# Reading a minibinder interface on a DUF5663 protein

The target is a DUF5663 domain-containing protein from Mycobacteriaceae, possibly just one domain of it: MLELDDAFLADVGLAELPATEKKSLLKHLDEELELRVGAALSDSLRDEQLREFESIINRDYETIVDWLEANAPEYRSDKIYQRMAASFVRVPEADLVCEYVSTKWLDVNCPDYKAVVARIFAELMVELHSDAPKLLGKLRS

The starting design is a 65-residue minibinder: MADYKEKAMEYLILLMDIDNLSPEERERLEELEREFKEKYADEVAEFFANGPSAMGEMFKRYRNQ

Folding the sequences together gives this model.
Amino acid sequence: MLELDDAFLADVGLAELPATEKKSLLKHLDEELELRVGAALSDSLRDEQLREFESIINRDYETIVDWLEANAPEYRSDKIYQRMAASFVRVPEADLVCEYVSTKWLDVNCPDYKAVVARIFAELMVELHSDAPKLLGKLRS
Amino acid sequence: MADYKEKAMEYLILLMDIDNLSPEERERLEELEREFKEKYADEVAEFFANGPSAMGEMFKRYRNQ
């Protein structure tokens, strides 16, 4: 379980922070995690792949449809898509497809992304464990 | 507001690994699914209708360097 939550804060010795400070710290850590993950994944991708991903995430539906036909033509029977459709009950199919392709694209092009996320999460745990007093002072200022 | 957006991104990440979730991760996935149906249906629809995809929001910070 790779989540920045109260259990994570307890593991690094910050369980006794006031609730508002916990929320601010978790928000900051989440932002840092996203930044580092994005940078690491971008370093592993060619410019062509990054261009394709940017088109997909920015709702270029010509690119999205072409990608679906090439990589996941039977997406409607994919359990990942089916769970999305069942959970996001008011989301039109076009928007669901955009989210599905954005998500599936990473699985196809960055199959080790979970290891990248786990590594960065572990690095943040170590940094927070060793630097908690400095981080607390920064948030309280 | 920001809470349901973070939950949507969390959900998509868990869902990508659905065949390998721990029991705790599966419970979290299902909790999020219930919340989206019961509490955040309109909010998530608005989130997915506008701007970059949810995964694009994650990359937004990298691209704004």

The site is mostly helical. The binder's first two helices lie against target K79 to R90, with the first also reaching T103, Y113 and K114. A binder loop passes target I57, R59 and E99, and the third helix runs along target E31 to E54.

Every structure and binding effect here comes from a prediction model, not from measurement. Each round is compared with the current lead, the best design up to that point. Substitutions are always in the binder, and target residues are marked as such.

## Helix 2 and its neighbours

Round 1 tries D42Q, which ranks about level with the starting design. D42, in helix 2, forms a salt bridge with target R90, and glutamine replaces that with a hydrogen bond. A neutral polar partner appears to be enough for this arginine.

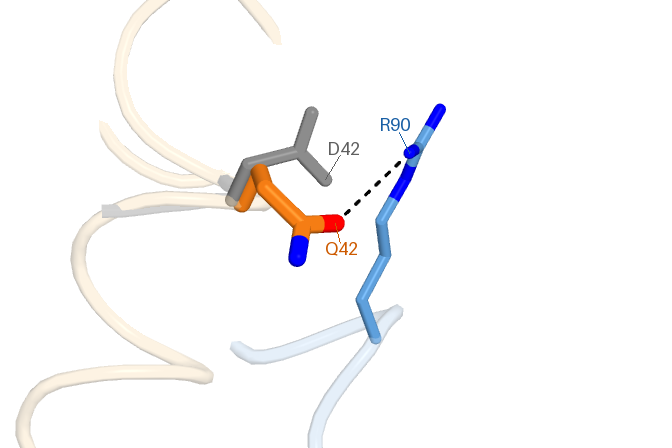
D42Q beside target R90, with the old side chain in gray, the new one in orange and target residues in blue. These views use one predicted model apiece and draw its polar contacts as dashes; some don't hold up in repeat predictions, and the text doesn't count them.

With D42N in round 2, predicted binding is essentially unchanged. The shorter amide also hydrogen-bonds to target R90, so neither the charge nor the exact reach seems critical. The lead keeps D42.

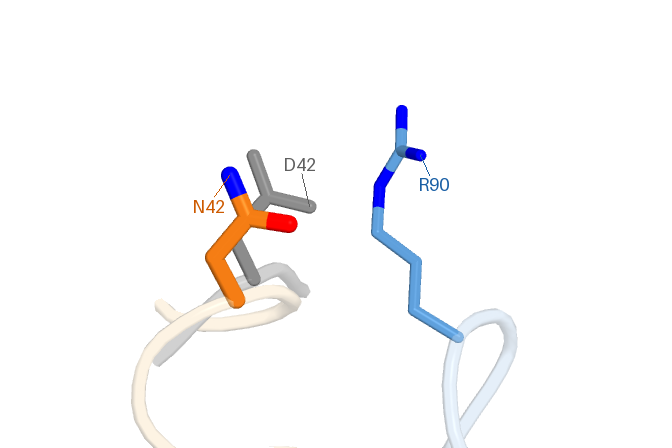
D42N beside target R90.

Round 3 combines I13N/D19Y/F48K/R63Q and ranks far lower, with no reliable placement of the binder. In the lead, I13 only grazes target Y113, while D19 and R63 form salt bridges with target K79 and E54. F48, in helix 2, rests against target F88, V91 and E99. Putting a charge in that largely nonpolar spot is a plausible problem, but the salt-bridging residues are replaced too, so the blame cannot be assigned.

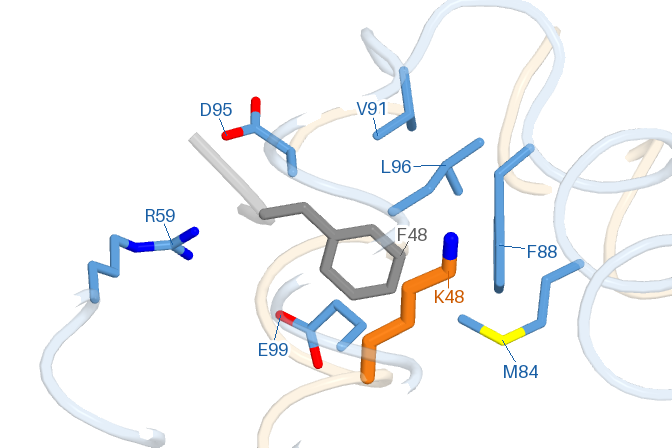
F48K laid onto the earlier design's pose, near target R59, F88, V91 and E99.

R28A, in round 4, leaves the ranking about where it was and is not kept. This helix 2 arginine only brushes target E3, and alanine makes no steady contact, so there is probably little to lose.

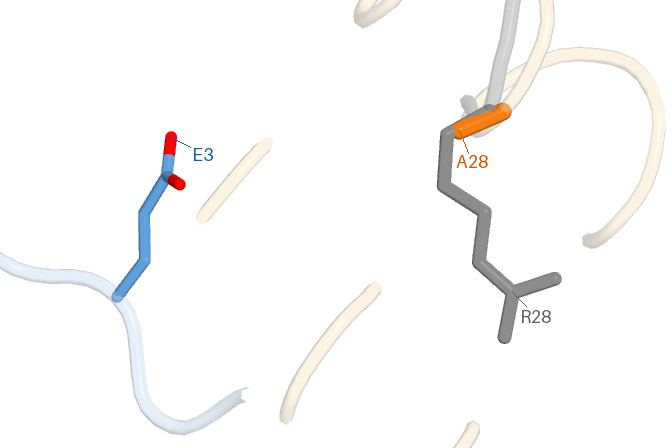
R28A near target E3.

## The loop before helix 3 and the flanking helices

Round 5 brings Y11M/F47Q/N50E/S53N, and the design is predicted to bind much more weakly. No trustworthy pose emerges. In the lead, Y11 of helix 1 hydrogen-bonds to target S87 and leans on F88, while loop residue S53 hydrogen-bonds to target S102 and the backbone of I57. F47 and N50 merely skim target R59. Losing tyrosine's hydroxyl or crowding the serine's position could each be costly, but neither is tested alone.

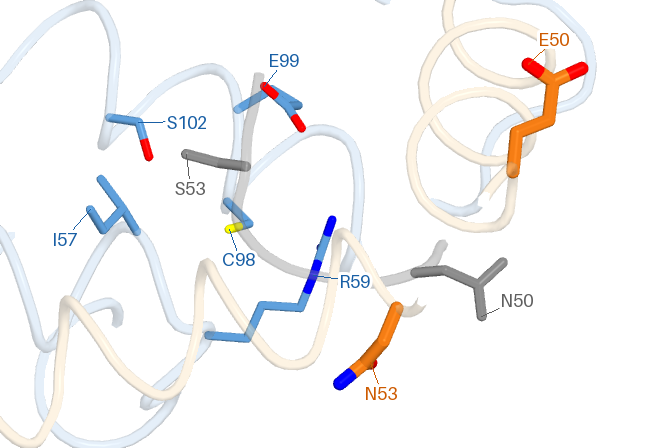
S53N and N50E laid onto the earlier design's pose, near target I57, R59, E99 and S102.

Y62I in round 6 ranks alongside the current lead without replacing it. Y62, in helix 3, covers target G38, A39 and S42, whereas isoleucine sits against target L35 and G38. Small target residues leave a shallow surface here, which either side chain seems able to cover.

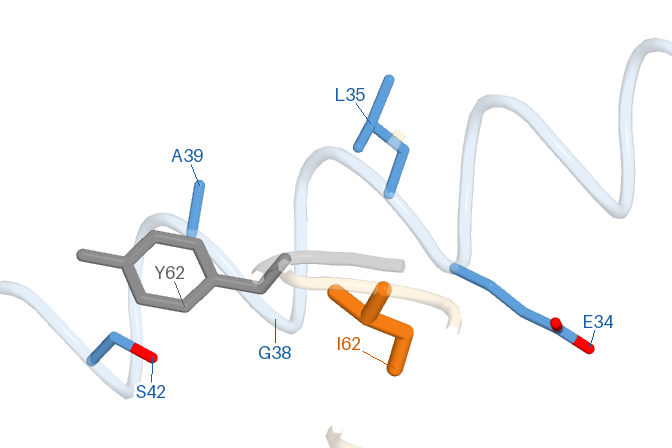
Y62I near target L35, G38, A39 and S42.

Round 7, A54R, ranks lower. This loop position keeps its backbone hydrogen bond to target E99, but the arginine gains no salt bridge with that glutamate. Elsewhere, L12 loses contact with target M84, and M55 with target S102. The long side chain may disturb the seating of the loop while adding nothing of its own.

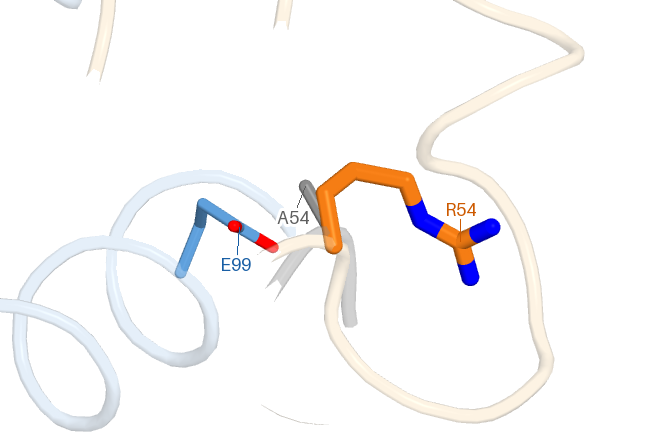
A54R beside target E99.

Predicted binding hardly moves with E30D in round 8. E30, in helix 2, has only a marginal contact with target R83, and aspartate forms a salt bridge with it. Binder E33 already pairs with that arginine, which may make another acid redundant. The lead stays the same.

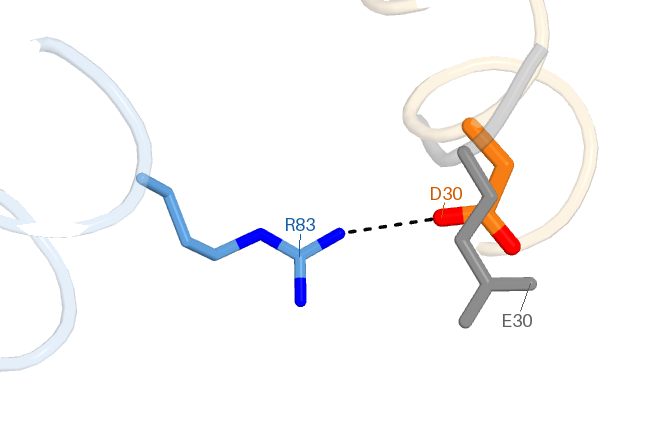
E30D beside target R83.

## Helix 1 and the ends of the interface

In round 9, M16E/L29D/F59M/Y62T ranks far below the current lead. M16, in helix 1, lies against target T103 and Y113. Glutamate keeps only the T103 contact and brings its charge close to target D107. D29 gains a salt bridge with target R83, M59 retains phenylalanine's contacts with target L41 and F53, and T62 sits against target L35 and G38. Binder L15 also loses target I80 and M84. Repulsion and looser packing are reasonable suspects, though their shares are unknown.

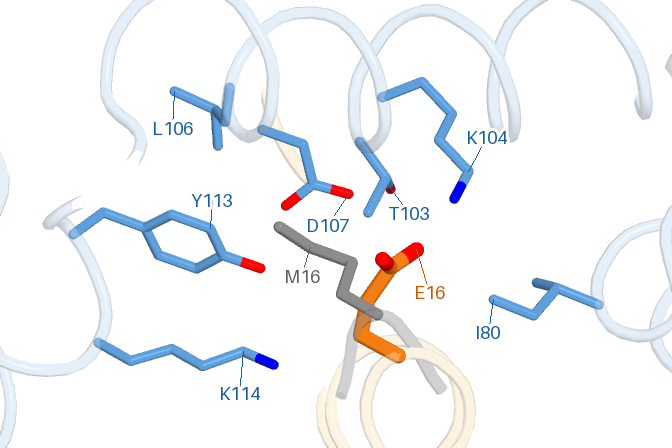
M16E among target T103, D107, Y113 and K114.

Round 10 tests M16T alone, with no appreciable change in rank. Threonine only just reaches target T103 and D107, while binder M55 picks up contact with T103. Methionine therefore seems dispensable, which suggests that its loss alone does not explain round 9. The starting design remains the lead.

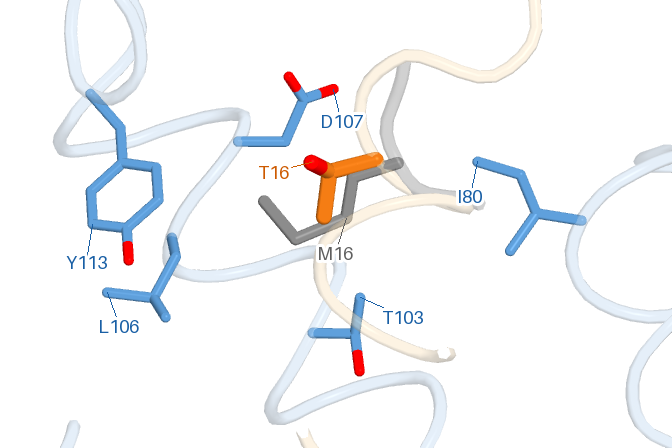
M16T near target T103, D107 and Y113.

For Y11H/D17E/E25A/R63K, round 11 predicts much weaker binding. Histidine still touches target F88 but lacks tyrosine's hydrogen bond to target S87, and L15 comes away from target M84. E17 and K63 preserve the salt bridges to target K114 and E54, and alanine at 25 gives up only a faint contact with target L2. Position 11 is a natural suspect, but these modest contact changes do not fully explain so large a drop.

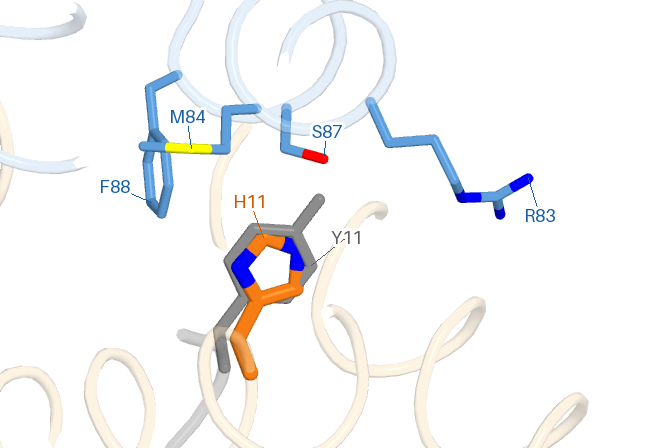
Y11H near target R83, M84, S87 and F88.

Round 12 makes E6A/R28E/E33K/Y62D, which ranks much lower. Alanine at 6 removes an acid from near target D30 and E34, but E28 places one near target E3. K33 gives up the salt bridge to target R83, and D62 makes no steady contact where tyrosine covered the target helix. Any relief at position 6 is apparently outweighed by the other substitutions together.

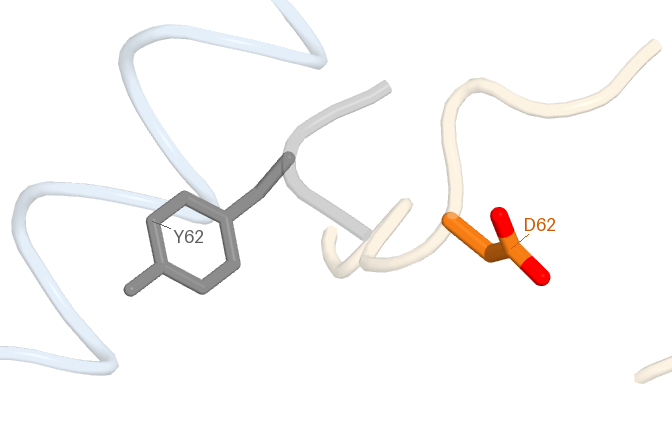
Y62D, with the old binder laid onto the new pose and no target residue close enough to be drawn.

## Helix 3 and the target's hydrophobic surface

M58W, in round 13, is predicted to bind more tightly and becomes the current lead. M58, in helix 3, contacts target E34, whereas tryptophan reaches target L106 and Y113. Contacts also form between I13 and target Y113, M16 and target D107, and M55 and target T103. The broad indole ring probably fills hydrophobic space that methionine leaves open, and as the only substitution it can take the credit.

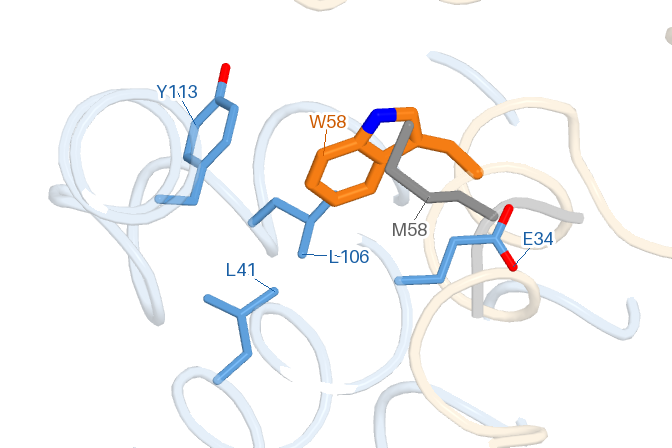
M58W among target E34, L41, L106 and Y113.

Round 14 adds M16Q/D42E/V44M/Y62R to this new lead and ranks far lower, without a dependable pose. In the lead, M16 touches target T103, L106, D107 and Y113, D42 pairs with target R90, V44 meets target F88, and Y62 now lies against target E34 and V37. Extra length at 44 or a charge at 62 might interfere with packing, but there are no reliable new contacts to check this against.

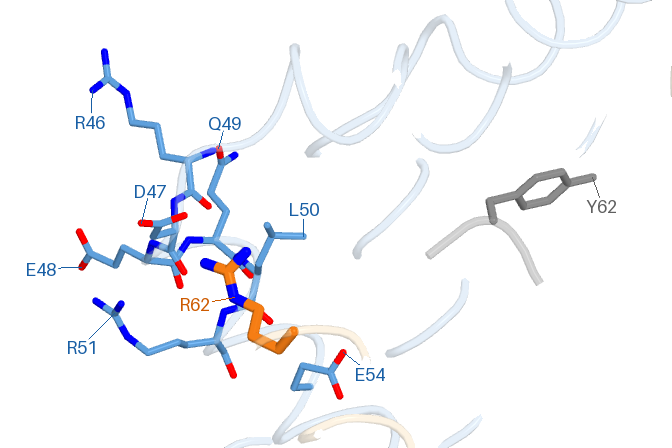
Y62R laid onto the earlier design's pose, with target R46, D47, L50, R51 and E54 among the residues drawn.

K37R makes little difference to the ranking in round 15 and is not carried forward. Either side chain reaches from helix 2 to target S87 and V89, as might be expected when one long basic residue replaces another.

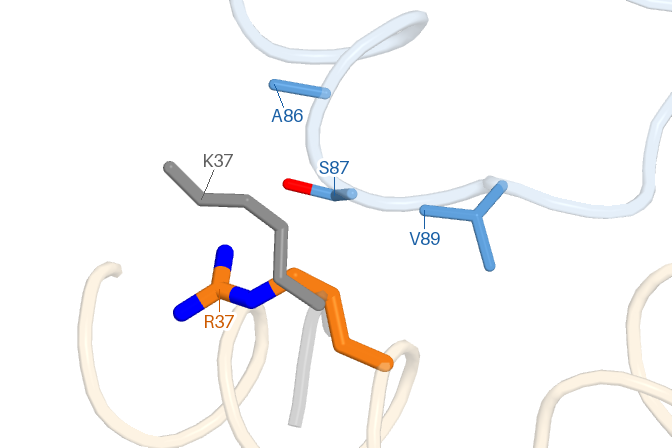
K37R near target A86, S87 and V89.

## The acidic patch and the F88 contact

Round 16 introduces E6M/M16Q/P52D/K60E, which ranks higher and takes over as the current lead. In helix 1, M6 settles against target D30 and L33, where glutamate had no steady contact, and Q16 hydrogen-bonds to the backbone of target T103. D52 in the loop only grazes target R59 and E99, while E60 in helix 3 gains contact with target I57. The design improves despite losing the backbone hydrogen bonds from G51 and S53 to target R59 and I57.

Replacing an acid near an acidic surface makes chemical sense, but no single substitution can be credited. M16Q also appears in round 14, so it is evidently acceptable in at least one combination.

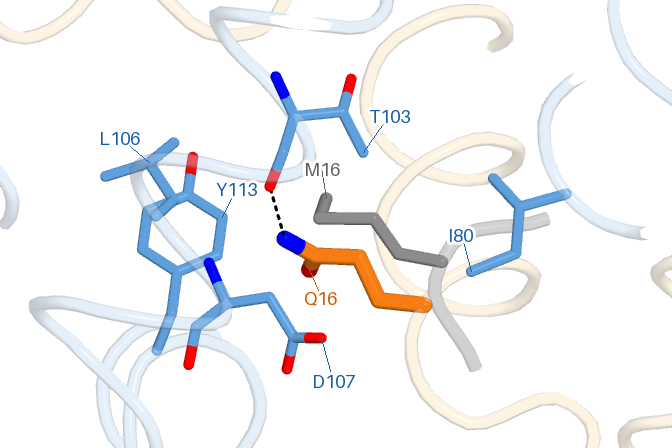
M16Q near target T103, L106, D107 and Y113.

With V44Y in round 17, the design is predicted to bind more weakly, and valine stays. Tyrosine touches target F88 just as valine does, without finding a new partner. Meanwhile Y11 loses packing against target S87, L14 against target M1, and W58 against target F53. The larger ring may shift the binder enough to loosen contacts some distance away.

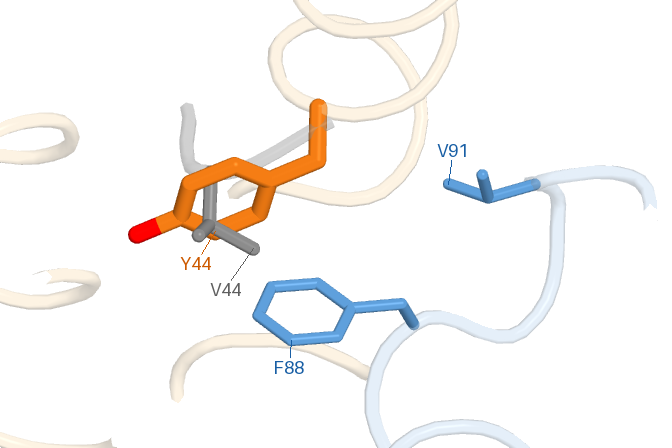
V44Y beside target F88 and V91.

Round 18 tries E57M, which ranks higher and is kept. E57, in helix 3, sits near the like charge of target E34. Methionine packs against that residue instead, and S53 regains contact with target I57. The likely benefit is that repulsion gives way to a neutral contact, since a glutamate's methylene groups offer some nonpolar surface.

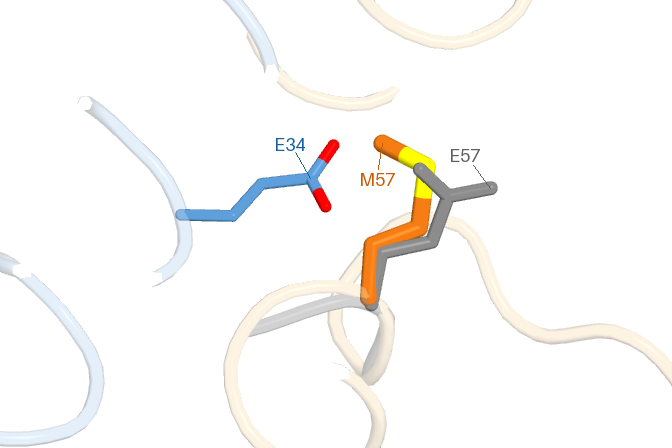
E57M beside target E34.

## What this target asks of a binder

The best design is the one from round 18, carrying E6M/M16Q/P52D/E57M/M58W/K60E: MADYKMKAMEYLILLQDIDNLSPEERERLEELEREFKEKYADEVAEFFANGDSAMGMWFERYRNQ

It ranks far higher than the starting design, and its interface is predicted with confidence.

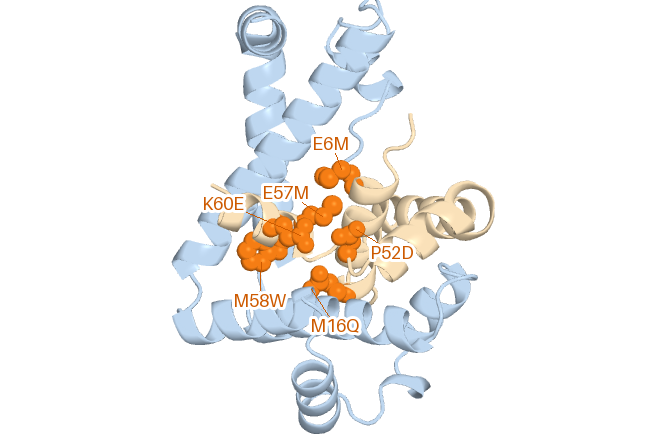
The whole final complex, with the target in pale blue, the binder in pale orange and the side chains that differ from the start as orange spheres.

The clearest preferences in the predictions lie in helix 3. They favor a large aromatic at 58, where tryptophan ends up against target V37, L41, F53, L106 and Y113. At 57 they favor neutral methionine over an acid facing target E34. Methionine at 6, against target D30 and L33, fits the same pattern, although it is only tested in combination.

Binder Y11, F36, V44 and F48 surround target F88, and F59 covers target L50 and F53. Salt bridges link D17 to target K114, D19 to target K79, E33 to target R83, R61 to target E31 and E34, and R63 to target E54. These are sensible contacts to preserve, though of these positions only 44 is changed alone.

The predictions are more permissive elsewhere, accepting an amide at 42, threonine at 16, alanine at 28, aspartate at 30, arginine at 37 and isoleucine at 62. They disfavor bulk at the compact positions, specifically tyrosine at 44 and arginine at 54. With less certainty, they also argue against a charge at 48 or 62, an acid beside target D107, and replacing Y11. Overall, they favor filling the hydrophobic surface and keeping acids away from target E34 over simply adding salt bridges.